# Editing a nanobody against a Bacteroidota NIPSNAP domain-containing protein

This site asks a binder to satisfy two kinds of chemistry at once. Its helices mix acidic, basic and amide side chains, which need polar partners when buried, while nonpolar and aromatic groups on the helices and strands offer surface for close packing. The target is a NIPSNAP domain-containing protein from Bacteroidota, possibly a single domain of it, and the binder is a nanobody (VHH). All structures and binding outcomes here were computed, and none was measured.

Target: MDLKNGKINNIFHKPETLKQEVKSYKNVKMMIEIRIYKLKKGTSQEYKKVFTQESLPMLRRWSVNVIAYGFSLDDEDTFYLIRGYKDLDDRQQSQDAFYGSDEWRLGPREAIIACIESYNVMIVEADIDLFKKSFSLLT

Starting nanobody: EVQLVESGGGVVQPGGSLRLSCVASRIDVRFFEMAWYRQTPGNQRDWLATIMSSGRLKYADSVKGRFTVSRDNAKNTVYLQMNSLRPEDTALYYCRDRNFGYWGQGTLVTVSS

The predicted pose of the binder on its target:
Amino acid sequence: MDLKNGKINNIFHKPETLKQEVKSYKNVKMMIEIRIYKLKKGTSQEYKKVFTQESLPMLRRWSVNVIAYGFSLDDEDTFYLIRGYKDLDDRQQSQDAFYGSDEWRLGPREAIIACIESYNVMIVEADIDLFKKSFSLLT
Amino acid sequence: EVQLVESGGGVVQPGGSLRLSCVASRIDVRFFEMAWYRQTPGNQRDWLATIMSSGRLKYADSVKGRFTVSRDNAKNTVYLQMNSLRPEDTALYYCRDRNFGYWGQGTLVTVSS
Repeated sequence: MDLKNGKINNIFHKPETLKQEVKSYKNVKMMIEIRIYKLKKGTSQEYKKVFTQESLPMLRRWSVNVIAYGFSLDDEDTFYLIRGYKDLDDRQQSQDAFYGSDEWRLGPREAIIACIESYNVMIVEADIDLFKKSFSLLT
Repeated sequence: EVQLVESGGGVVQPGGSLRLSCVASRIDVRFFEMAWYRQTPGNQRDWLATIMSSGRLKYADSVKGRFTVSRDNAKNTVYLQMNSLRPEDTALYYCRDRNFGYWGQGTLVTVSS
């Protein structure tokens, strides 16, 4: 992967070519929401089907930044869903819009909840692009 | 099925206090983002207060300083303490799970002289 990153080999001229070394962009110190679902035994295939065929496309139509999702490598009944937000206010507005929608309520909501035994939510600040790359390397 | 049941509404004089309760089933309020809303006839539901899973609290400007949200994890219950009530606080008050979008049935608060 890094070898196709030819710009590392091409970006050997001084960082201050832009008059400024590495620009200290306040890039994307954004919020990452991590959801960990514990699924009821025997429901993981149904959950996967409903999530991938209904929930995920719907989240994307609503412009929710789904960063990653999948099952735990050591437990088929543990599912993670990771989303990105600008800040806490953006998360609040985005989730109110999506989870308050008729499309969600009358669509996959009940099927999704029926599979879930419990879940935890953690919210952290991160650079979304770096987080995506690190998460892919670590999985 | 997830259920949220509000209680504690009633009639109170201006300047009075009420505590609303929201008992949850099938979800653990410790891990959910729980919020209070209110609705007057003909209007959309207005957000009032949120308790994050971390315990962080947020309030709408219209109720900041008068309303306090809290929870009792052992009773799986979220509370809204309302002080210094005004006639314009008269509304149907709703509890909501913001992570999956469930609503309670509401409890009526009437503030009248």

Numbering is sequential along each chain, without an antibody scheme. Every edit was to the nanobody, and each trial was built on and compared with the current lead, initially the starting design.

## Trial 1: E33S, R96N, G101V

With E33S, R96N and G101V, predicted affinity fell, and the variant could not be placed reliably. In the current lead, E33 formed a salt bridge with target R91, R96 formed one with target D96, and the G101 backbone hydrogen-bonded to target R109. Losing charge pairs or crowding the glycine site could have been responsible. The edits were dropped.

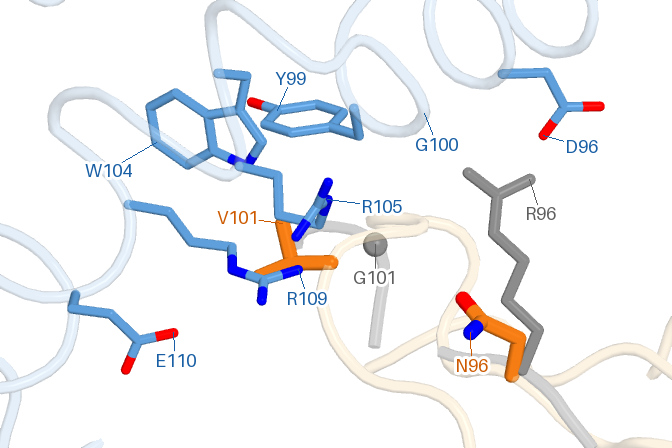
G101V and R96N laid onto the earlier pose near target D96, W104 and R109, with old side chains gray, new ones orange and target residues blue. In every panel, a dashed line is a polar contact in that particular model; the discussion ignores those that don't recur across predictions.

## Trial 2: N99Y

N99Y, in CDR3, left predicted binding about level. The asparagine had hydrogen-bonded to target R35 and Y119 and packed against Y119. Tyrosine instead lay against target R35, Y119 and V121 and hydrogen-bonded to R91. Broader packing may have just offset the lost bonds. The edit was not kept.

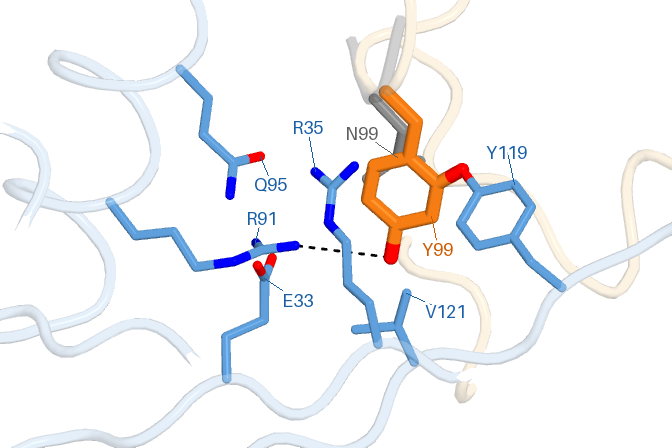
N99Y with target R35, R91, Y119 and V121.

## Trial 3: S54G

Computed binding went up with S54G, which joined the current lead. Neither residue at this CDR2 position made a lasting target contact, so the contacts did not explain the gain. Glycine may have eased the loop's backbone geometry.

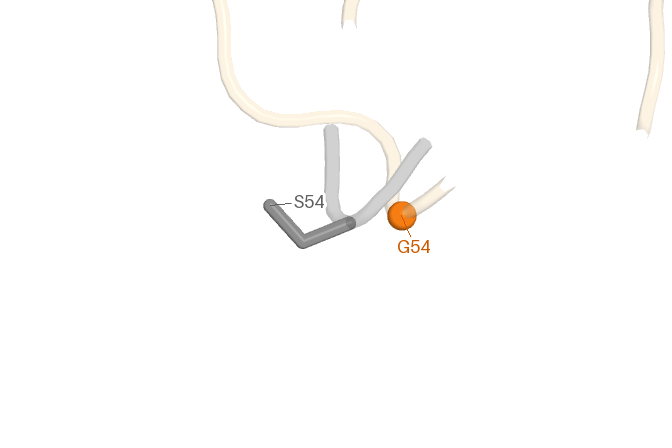
S54G, with no target residue close enough to draw.

## Trial 4: F31Y

F31Y made little difference to predicted affinity. In CDR1, phenylalanine had grazed target Y119 and N120, whereas tyrosine packed against N120. That contact apparently added little, and the current lead stayed.

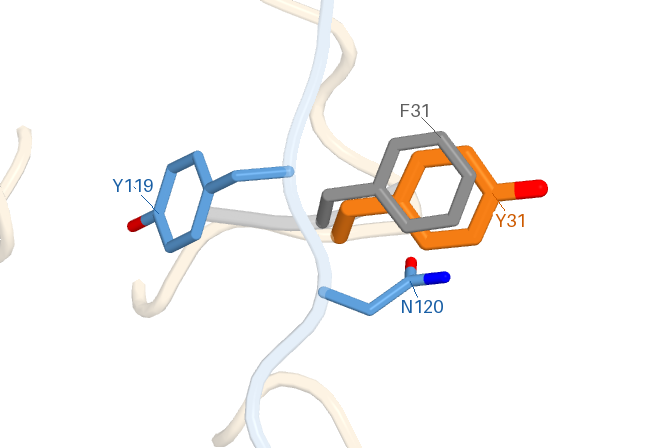
F31Y beside target Y119 and N120.

## Trial 5: R96G, R98Q, N99Y

The modelled interface improved with R96G, R98Q and N99Y, and all were carried forward. Both CDR3 arginines had formed salt bridges with target D96. G96 made no steady contact, but Q98 hydrogen-bonded to target Q92 and D96 and, through its backbone, to Q95. Y99 packed against target Y119 and V121, with a backbone bond to R35.

Elsewhere, nanobody Y37 gained packing against target D96, while nanobody W47 and T50 engaged target Q92. Nanobody Y102 lost its packing against target E110. Removing bulky arginines may have let this face settle closer. N99Y alone had changed little, which pointed to the arginine replacements or the combination.

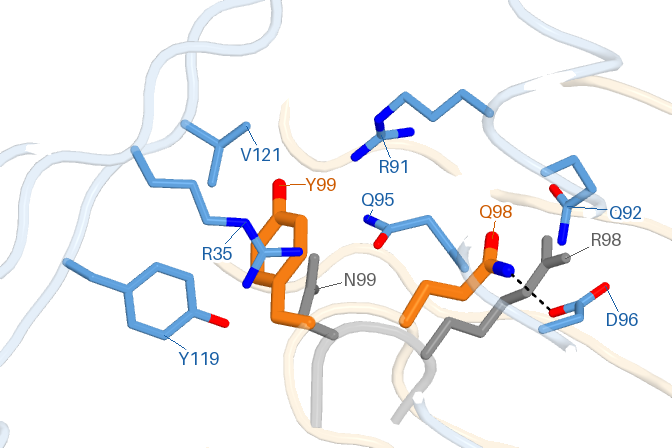
N99Y and R98Q with target R35, Q92, D96, Y119 and V121.

## Trial 6: R56E, F100K

Predicted binding was far weaker with R56E and F100K, and no dependable pose emerged. R56 in CDR2 had rested against target L88. F100 in CDR3 had nestled among target Y37, I113, I116 and Y119, with a backbone bond to W104. Lysine would bring charge into that largely nonpolar pocket, and glutamate might repel target D89. Neither effect was isolated, and both edits were dropped.

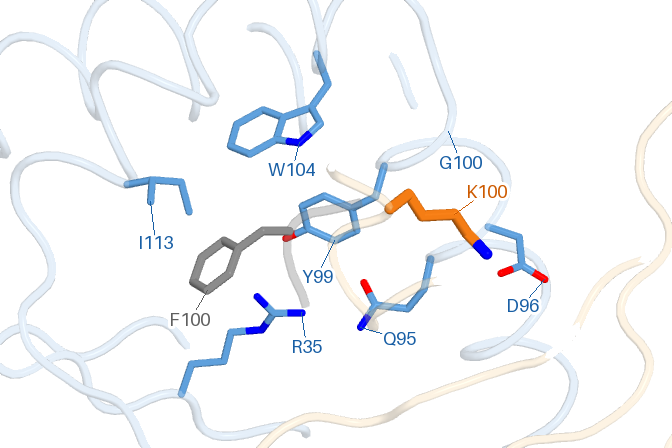
F100K laid onto the earlier pose near target Y99, W104 and I113.

## Trial 7: T50Y, G101Y, Y102S

T50Y, G101Y and Y102S were predicted to destabilize the complex greatly, leaving the pose uncertain. T50 had hydrogen-bonded to target Q92, and the G101 backbone to target R109. Y102 had covered target R109 and I113 and bonded to E110. The new rings may have lacked room, while serine offered little packing surface. None was retained.

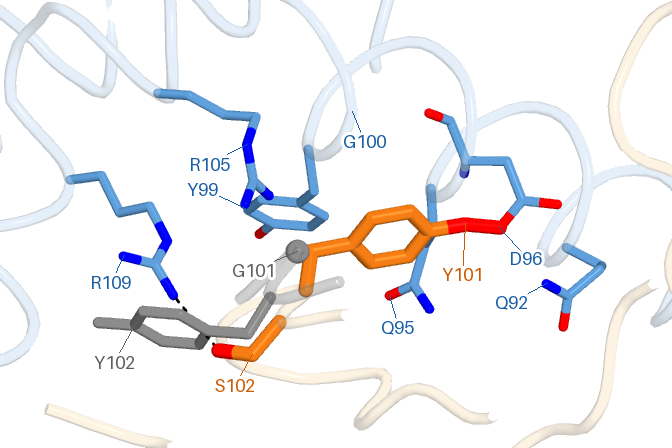
G101Y and Y102S with target D96, R105 and R109.

## Trial 8: Y99R, F100L

Computed binding went down sharply with Y99R and F100L. Both new residues kept their predecessors' partners, but R99 put positive charge near target R91. The pose shifted: nanobody E33 lost its salt bridge with R91, and nanobody Y37 left target D96, although nanobody D97 gained a bond to target Y119. Repulsion, poorer pocket filling by leucine, or both could account for this. The current lead was unchanged.

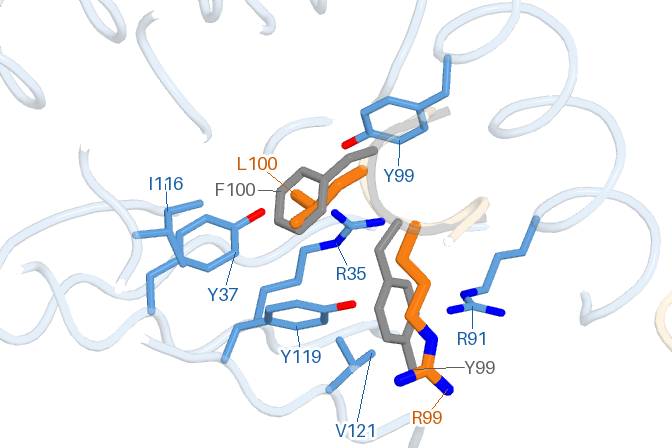
F100L and Y99R with target Y37, R91, I116 and Y119.

## Trial 9: F31Y, F32I

Predicted affinity rose with F31Y and F32I, and both were adopted. Position 31 still only brushed target Y119, and I32 packed against it as phenylalanine had. Nanobody Y102 regained packing against target E110, while Q98 lost its backbone bond to target Q95. Since F31Y had been neutral earlier, F32I was the likelier contributor, perhaps through a neater fit, though it was never tried alone.

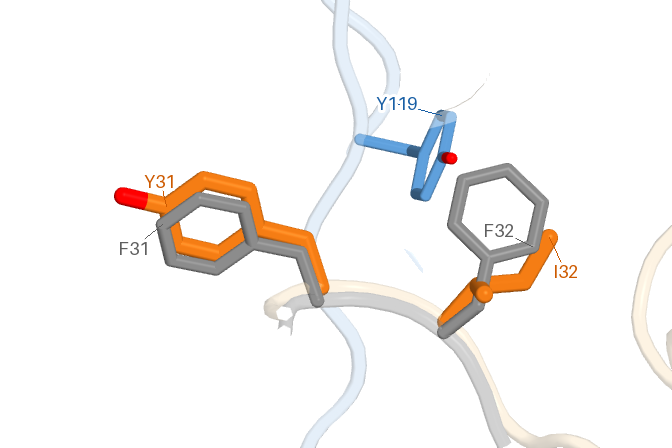
F32I and F31Y beside target Y119.

## Trial 10: T50V

The modelled interface deteriorated with T50V. Threonine had hydrogen-bonded to target Q92, which valine hardly reached. The two are nearly the same shape, so the missing hydroxyl was the probable cause. T50 stayed.

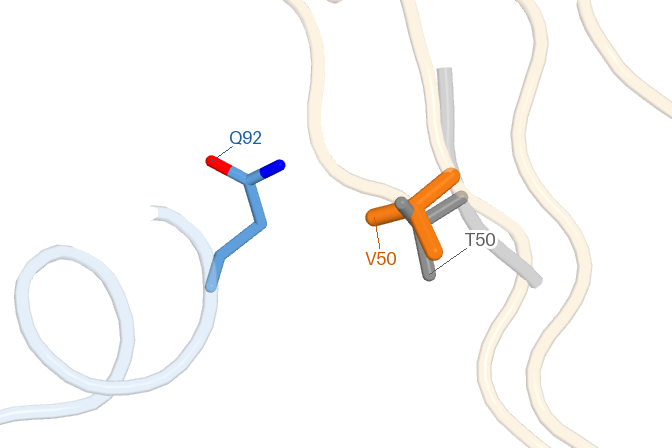
T50V next to target Q92.

## Trial 11: S53Q, Y102T

Computed binding held roughly steady with S53Q and Y102T. S53 had skimmed target V121, whereas Q53 hydrogen-bonded to target N120. T102 gave up the tyrosine's contacts with target R109, E110 and I113 for a hydrogen bond to R109. That arginine also gained a salt bridge with nanobody E1 and a bond from the F100 backbone. New polar contacts may have balanced the lost packing. Neither edit was kept.

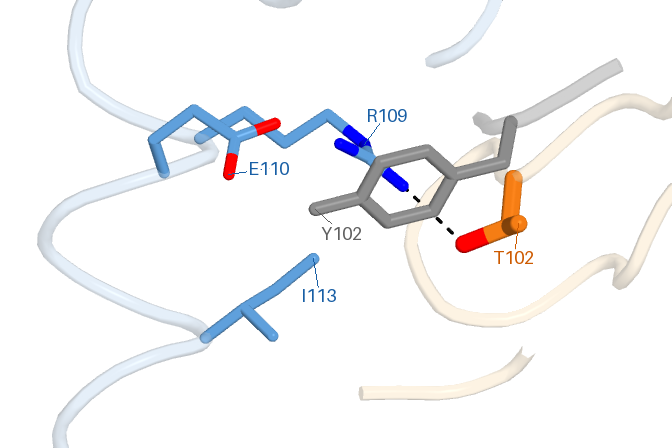
Y102T with target R109, E110 and I113.

## Trial 12: I27V, F100Y, G101Q

With I27V, F100Y and G101Q, predicted affinity fell steeply. V27 lost the isoleucine's faint contact with target Y119. Y100 kept target I113, I116 and Y119 but lost Y37, and its backbone bond moved from W104 to R109. Q101 packed against target Y99 and kept the backbone bond to R109, but not to R105. Nanobody Y102 also lost its bond to target E110.

Despite new contacts from nanobody K58 and D97, the added hydroxyl or the side chain at 101 may have unseated CDR3. The edits were discarded.

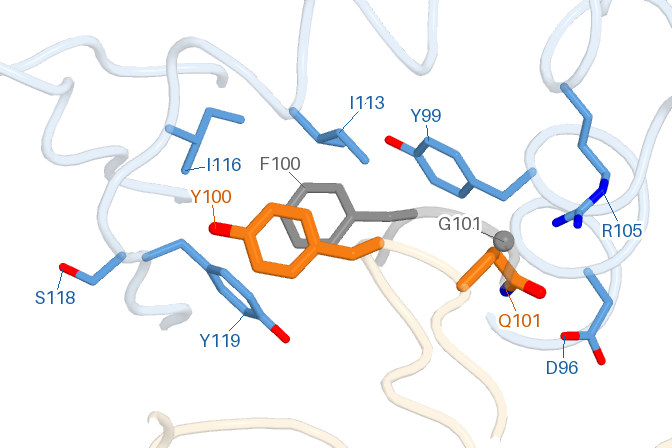
F100Y and G101Q with target Y99, R105, I113, I116 and Y119.

## Trial 13: Y31G

Predicted binding was essentially unchanged by Y31G. Tyrosine and glycine alike made only glancing contact with target Y119, suggesting that the ring contributed little. The current lead kept Y31.

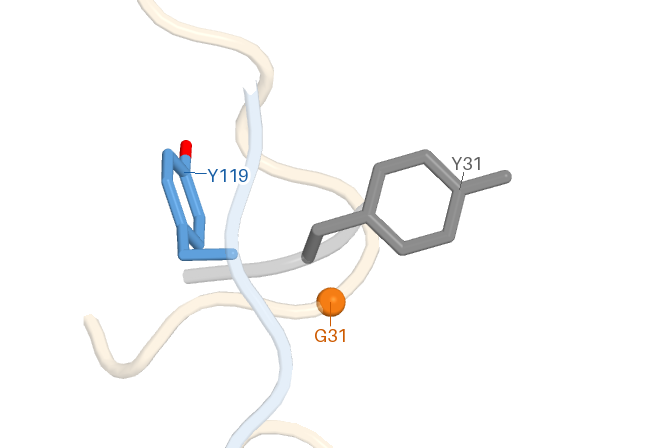
Y31G near target Y119.

## Trial 14: M52W

M52W, in CDR2, was predicted to destabilize the complex. Tryptophan packed against target L88 as methionine had, but nanobody R56 lost L88 and nanobody Y99 lost its packing against target R35. Nanobody Q98 regained its backbone bond to target Q95. The rigid, larger ring may have displaced its neighbors, and M52 stayed.

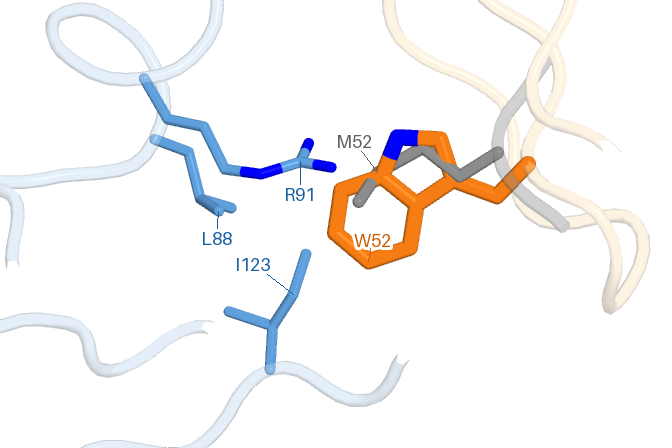
M52W with target L88, R91 and I123.

## Trial 15: K58R

Predicted binding was stronger with K58R, which entered the current lead. Arginine preserved the lysine's packing against target L88 and salt bridge with D89, and traded a bond to the L88 backbone for one to Q92. Nanobody R56 lost its contact with L88. The broad guanidinium group probably helped by engaging D89 and Q92 together.

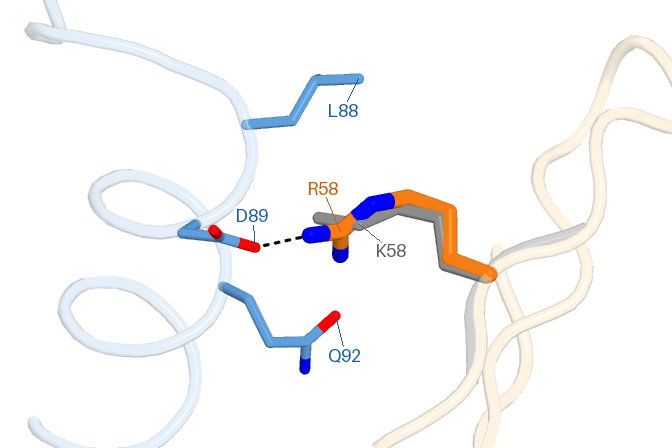
K58R with target L88, D89 and Q92, the old binder laid onto the new pose.

## The final design

The best design carried F31Y, F32I, S54G, K58R, R96G, R98Q and N99Y. Its predicted binding was far stronger than the start's, with a confidently modelled interface.

Final nanobody: EVQLVESGGGVVQPGGSLRLSCVASRIDVRYIEMAWYRQTPGNQRDWLATIMSGGRLRYADSVKGRFTVSRDNAKNTVYLQMNSLRPEDTALYYCGDQYFGYWGQGTLVTVSS

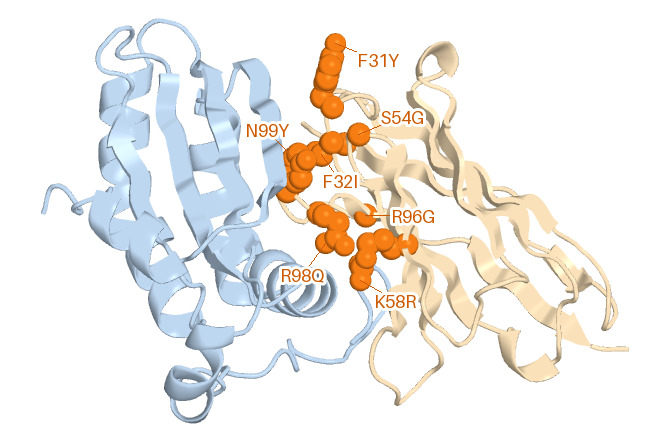
The final complex, target pale blue and nanobody pale orange, with side chains that differ from the start as orange spheres.

## What this target wants from a binder

The predictions favored well-matched polar groups along the helix bearing target D89, R91, Q92 and D96: arginine at nanobody 58, a small hydroxyl at 50 and, within a combined edit, glutamine at 98 with glycine at 96. Nanobody E33 paired with target R91, and framework Y37 and W47 packed along the same helix.

Around target Y119 they favored nonpolar packing from nanobody I32, Y99 and F100, with F100 filling the pocket at target I113 and I116 and G101 beside it. Every variant altering 100 or 101 lost predicted affinity, though always alongside other edits. Glycine was preferred at 54, while 31 was permissive, as were 53 and 102 when changed together.

The predictions argued against removing the hydroxyl at 50 or placing tryptophan at 52 and, less certainly, against positive charge at 99 or 100 and any side chain at 101.